Fitting a nanobody to 7,8-dihydroneopterin aldolase

Acidic side chains are awkward things to cover: a carboxylate gives up water when a protein settles over it, and usually needs polar partners in return. This site on 7,8-dihydroneopterin aldolase, a folate-pathway enzyme from Actinomycetota, mixes such groups with aromatic rings, prolines and exposed backbone, so a binder has to reconcile charge with close packing. Every structure and effect here comes from a computational prediction, and real binding may differ.

The target sequence: MTQKIQIKGLRVYGYHGVMEHERDEGQYFIIDASIKVDAKRASSTDDISNTVSYAEIAQLIADNVRHNPVNLLETLAQRIADEVLLAARPWAKSVKITVSKPDAPIDLYFDTVAVTAKAKRQS

The starting nanobody, 117 residues long: QVQLQESGGGLVQAGGSLRLSCAASGSSSSIFRGGWYRQAPGKQRELVAVIRPKSINYADSVKGRFTISRDNAKNTVYLQMDSLRPEDTAVYYCNALMRSSLKTTYWGQGTQVTVSS

The two are predicted to dock like this:
């Protein structure tokens, strides 16, 4: 049985981007995470040691976004996905990360631009 | 040719208030991102506040005392400075990114703010 753990709307200030003003001044990013887990043991035994701590995962995502600026949203999204998958072993089967950039420097009207990346457990 | 004109600087006693203005001219394009920097004698220029379409951020040293805002109709960015301290003494520079030229940052000439104890 596969269950899904979601973190939605995690807002973190970071310095990612290609432009100098982005790197110097920063902006908010919004992270959505979806983690597919094998919850059979956790749900049948009610034992937290058999599942993923969403609190620890949320903090890990926030720390990832706060540090080590990158140029592309794709790079950031994949970095977060890979790190979350590793941290959520052995329970996580896959991780999907969406990084939103509401203040992207584009002269158009939109709610946000976003990139989605995935990481899967190798069999 | 985009030009930024700062105004509102001056001499004020500690605890006082000033409001800086930065008006953009020479383009029909509006400001995408507005920012205020400051430079004290012998120190590096530092970011004070930035306003983007959907967010505002402040340097830790001014949080709770300074407020950045904008008036799109006047193509102007403001910095309200309250509870001023002697260490806020600096030349304040407006910096803007215009919607028509998202790769070019424009700077104003600076306005002096002096806070006496």

Numbering runs sequentially along each chain, without an antibody scheme. At the outset, the binder's R33, Y37, L47 and R52 gather around the target's helical E25, while its CDR loops reach the target loop spanning P102 to D111. Edits are always to the binder, and each variant is compared with the incumbent, the best design so far.

1. What does N57R do in CDR2? Predicted affinity is essentially unchanged. Arginine still rests against the target's Y13 but lacks the asparagine's hydrogen bond to it. Elsewhere, the binder's R99 picks up target Y109 and its L47 leaves target E25. The edit is not kept.

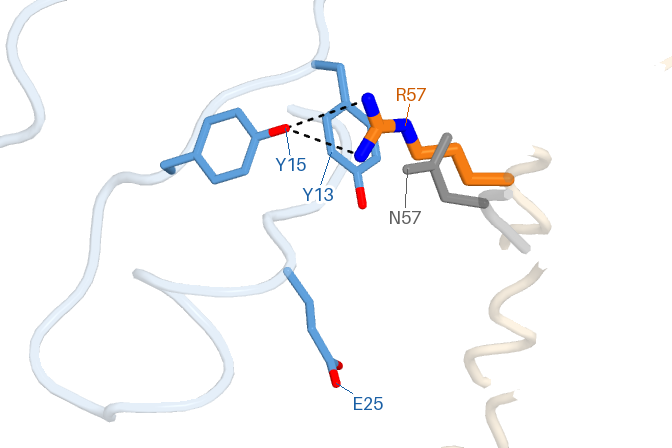
N57R near target Y13, Y15 and E25, with the old side chain in gray, the new one in orange and target residues in blue. The close-ups each come from a single predicted structure, whose polar contacts are dashed; the discussion ignores those that don't recur across predictions.

2. What about F32Y in CDR1 with R52N in CDR2? The predicted effect is neutral, and neither is kept. Tyrosine stays against target P105 and adds a hydrogen bond to the A104 backbone. Asparagine retains only packing on target D103, surrendering the E25 salt bridge and hydrogen bonds to H21 and G26. The binder's R33 takes over the G26 backbone bond, which may compensate.

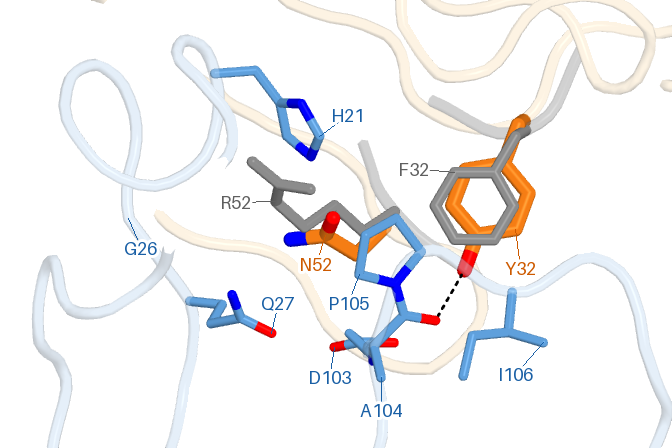
R52N and F32Y with target H21, G26, Q27, D103, A104 and P105.

3. And F32Y with L97D in CDR3? Predicted affinity holds level, so the incumbent stays. Y32 hydrogen-bonds to the target backbone at D103 and A104, and aspartate replaces leucine's packing on target H21 with a hydrogen bond. Losses elsewhere, including the salt bridge from binder R99 to target D107, may offset these gains.

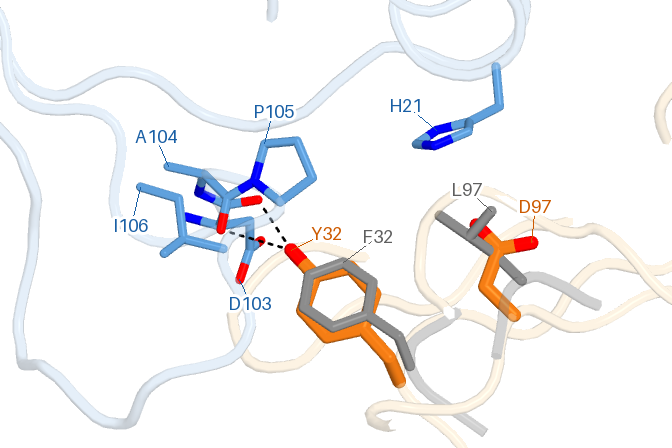
F32Y and L97D with target H21, D103, A104 and P105.

4. How does F32Y fare with L97Y? Predicted affinity decreases, and the pair is dropped. The complex is too uncertain to read new contacts from. Since F32Y appears in two neutral variants, suspicion falls on the bulky ring replacing leucine beside target H21.

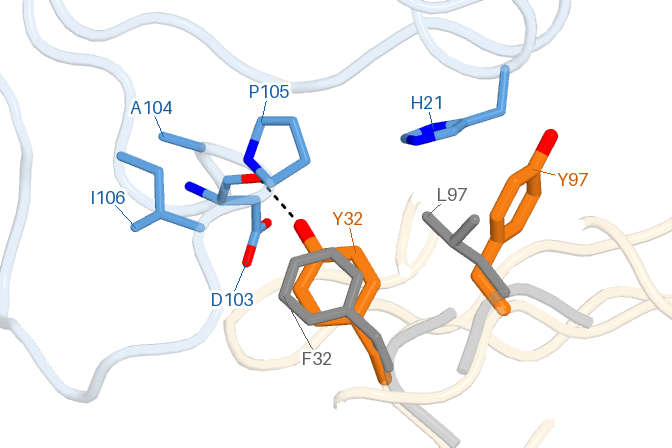
F32Y and L97Y with target H21, D103, A104 and P105.

5. What follows from S55R in CDR2 and L102F in CDR3? The predicted effect is strongly negative, and both are discarded. In the incumbent, serine hydrogen-bonds to target D103 and leucine lies against I106 and D107. Both replacements are larger and could crowd the target loop, but no reliable structure emerges to show it.

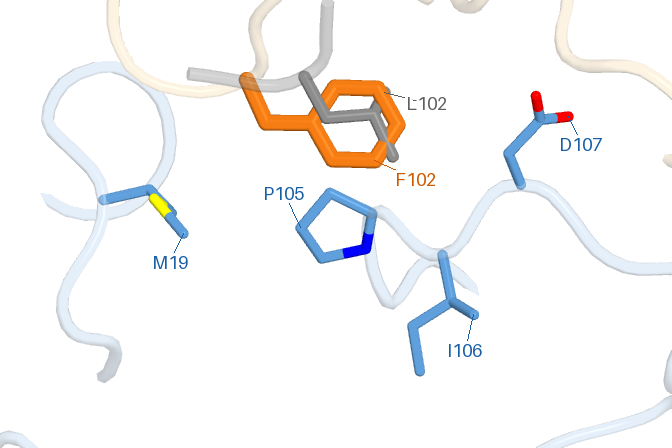
L102F beside target M19, P105, I106 and D107.

6. What if F32Y is paired with L97I? Predicted affinity decreases, leaving the incumbent in place, and the binder's placement is unresolved. Isoleucine is as greasy as leucine but branches closer to the backbone, so shape may matter next to target H21.

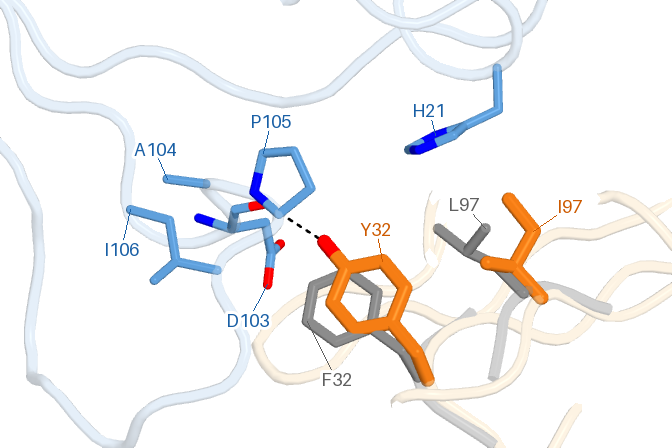
F32Y and L97I with target H21, D103, A104 and P105.

7. Does P53Q in CDR2 make a difference? Predicted affinity stays about the same. Proline only grazes target D103, whereas glutamine hydrogen-bonds to it through the backbone, which now has the NH that proline lacks. The binder's F32 also reaches target I106 and D107. These additions bring no clear benefit, and proline stays.

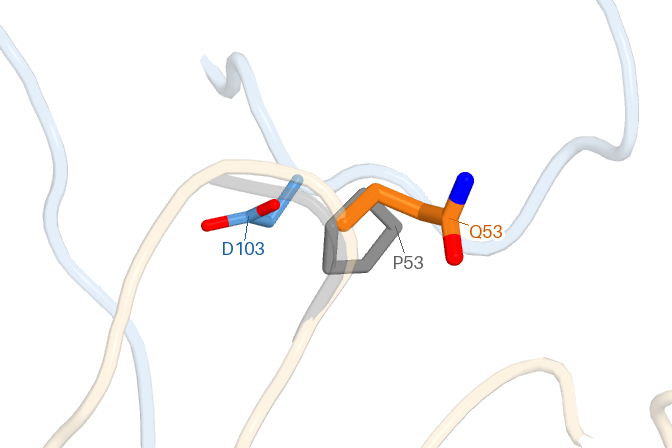
P53Q beside target D103.

8. What do N95A and L102Y do in CDR3? The predicted effect is again neutral, and neither is adopted. Alanine loses asparagine's faint touch on target E25. Tyrosine trades target I106 for M19 and P105 while keeping D107, so a ring can fit here. The binder's S55 gains contacts, but its R99 loses the salt bridge to target D107.

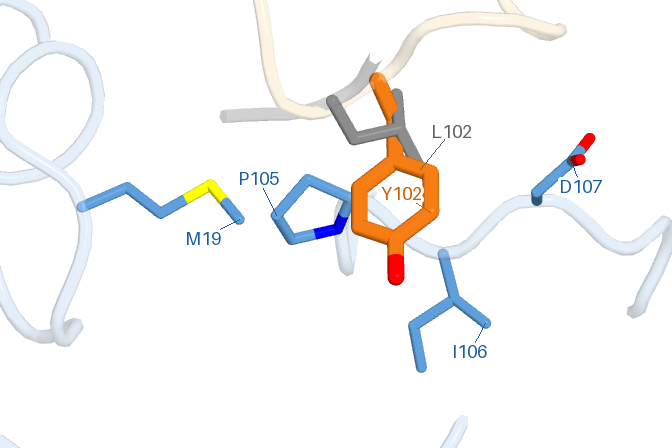
L102Y with target M19, P105, I106 and D107.

9. How about R33A in CDR1 with L97E? Predicted affinity decreases sharply, and the pair is rejected. Alanine cannot make arginine's salt bridge to target E25, and glutamate puts negative charge where leucine met H21. Both could hurt on an acidic surface, though L97D was tolerated and no trustworthy structure separates them.

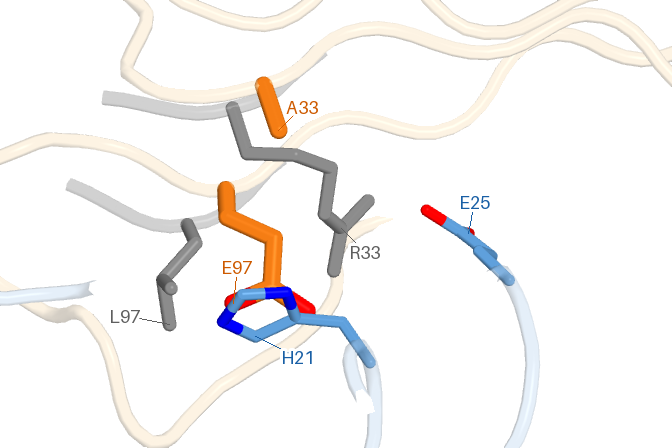
L97E and R33A with target H21 and E25.

10. What comes of P53L with L97Q? The predicted effect is negative, so neither is retained. Leucine removes proline's backbone constraint near target D103, and glutamine replaces a nonpolar contact with H21. The new geometry is uncertain, but the earlier tolerance of P53Q points tentatively to position 97.

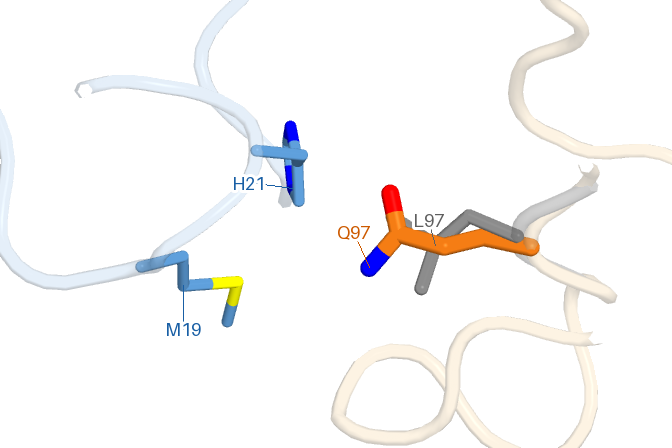
L97Q near target M19 and H21.

11. And L97K with L102M? Predicted affinity decreases, and the incumbent stands. Flexible side chains, one of them charged, replace the leucines that lie against target H21, I106 and D107. That may loosen CDR3's fit, although there is no dependable model of the new contacts.

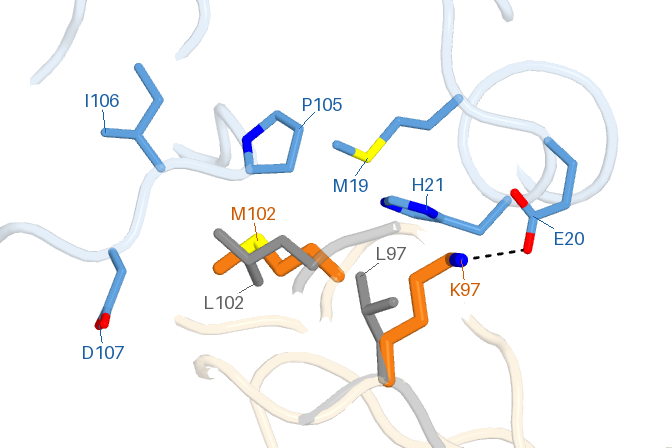
L102M and L97K with target M19, H21, I106 and D107.

12. What happens with N57H in CDR2 and S101N in CDR3? Predicted affinity increases, and this variant becomes the incumbent. Histidine lies against target Y13 without asparagine's hydrogen bond, while position 101 makes no lasting target contact before or after. Ring-to-ring packing might help, but the contacts do not really explain the gain or assign it to either edit.

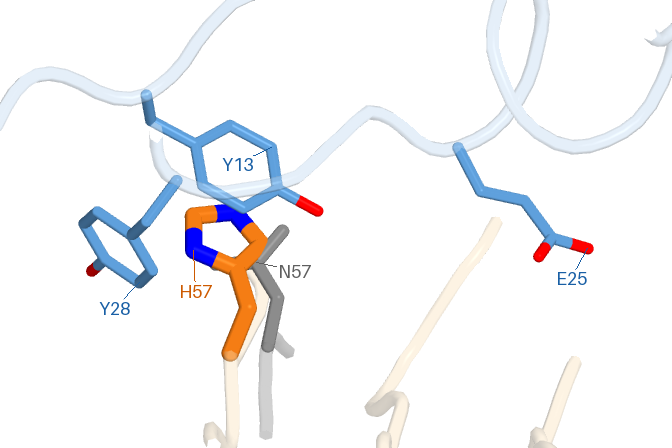
N57H with target Y13, E25 and Y28.

13. What do R52K and I56L bring to CDR2? The predicted effect is negative, and both are set aside. Lysine keeps target G26 and D103 but loses H21, Q27 and the E25 salt bridge. Position 56 only skims the target with either side chain. The earlier R52N variant shed those same contacts without a penalty, so their loss is not a sufficient explanation.

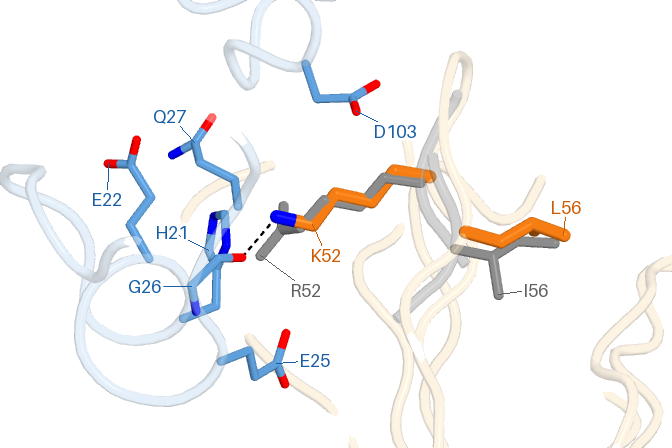
R52K and I56L with target H21, E25, G26, Q27 and D103.

14. What is the result of K54N with S55I, also in CDR2? Predicted affinity decreases steeply, and neither is kept. In the incumbent, lysine reaches the target backbone at F110 and D111, and serine hydrogen-bonds to D103. Asparagine may be too short, and isoleucine has no hydroxyl, though the altered complex is too uncertain to confirm either idea.

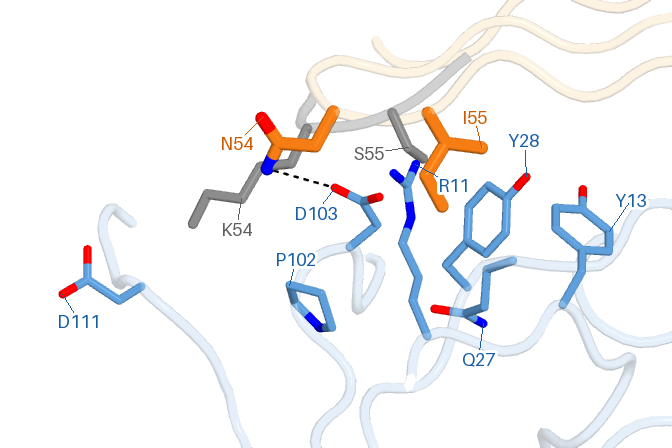
K54N and S55I with target Y28, P102, D103 and D111.

15. How do F32M and R52L fare together? The predicted effect is positive, and both join the incumbent. Methionine keeps target P105 and extends to D107. Leucine rests on target D103 and gives up arginine's polar bonds, while the binder's R33 takes up the G26 backbone and its K54 bonds to the P102 backbone. A closer fit along the target loop may be responsible, but neither edit is tested alone.

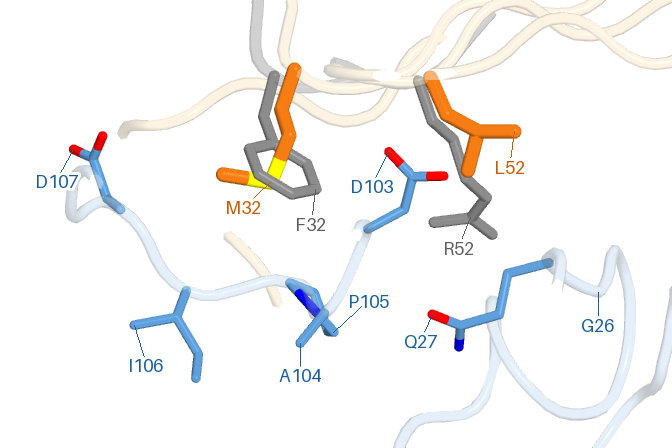
R52L and F32M with target G26, Q27, D103, P105 and D107.

16. What does N95Y do at the base of CDR3? Predicted affinity increases, and the edit is kept. In the incumbent, asparagine hydrogen-bonds to target E25; tyrosine packs against it instead. The binder's L47, L52 and R33 also gain packing on target E25, Q27 and H21, respectively. The ring plausibly fills space beside the glutamate, which still has a polar partner in binder Y37.

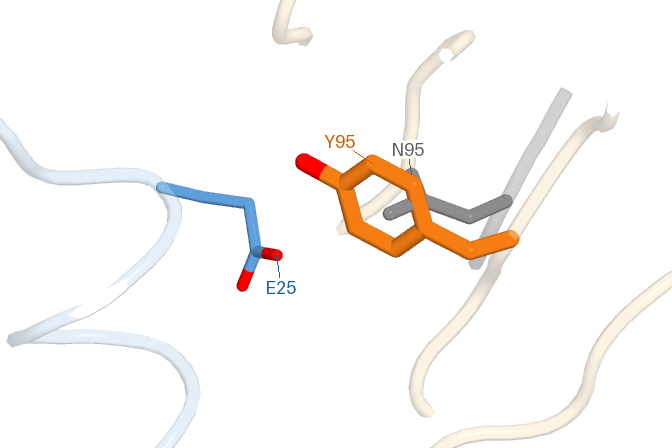
N95Y beside target E25.

This last variant is the best overall, carrying F32M, R52L, N57H, N95Y and S101N. Its predicted affinity is far above the starting design's, and its interface is modelled with confidence.

The final sequence: QVQLQESGGGLVQAGGSLRLSCAASGSSSSIMRGGWYRQAPGKQRELVAVILPKSIHYADSVKGRFTISRDNAKNTVYLQMDSLRPEDTAVYYCYALMRSNLKTTYWGQGTQVTVSS

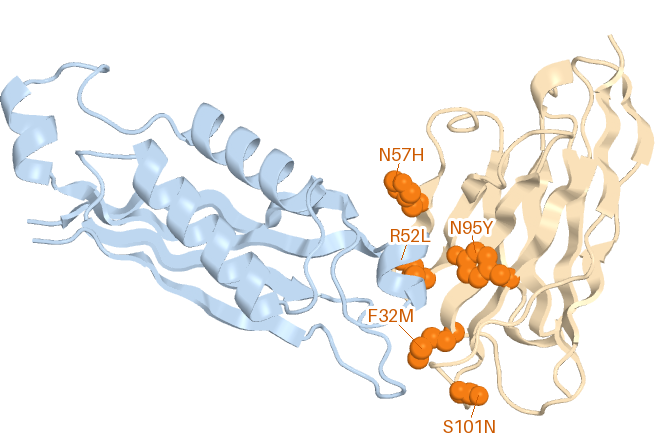
The whole final complex, with the target in pale blue, the binder in pale orange and side chains that differ from the start as orange spheres.

So what does this target want? The predictions favor packing supported by well-placed polar groups. Around target E25, that means a hydrogen-bonding tyrosine at binder position 37, leucine at 47 and tyrosine at 95, the only gain traced to a single edit. The final design needs no salt bridge to E25. Target H21 is met by the binder's R33 and L97.

Along the target's P102 to D111 loop, the favored binder offers a long K54 for backbone hydrogen bonds, a small S55 hydroxyl for D103 and a positive R99 for D107. Nonpolar M32, L52, P53 and L102 supply the packing, and the binder's H57 ring sits against target Y13 nearby.

The predictions argue against stripping the binder's R33, shortening K54, enlarging S55 or replacing L97, where only aspartate appears without a loss. Those warnings all come from paired edits, so the blame is provisional. Extra hydrogen bonds alone are a poor guide, since several variants add them with no rise in predicted affinity.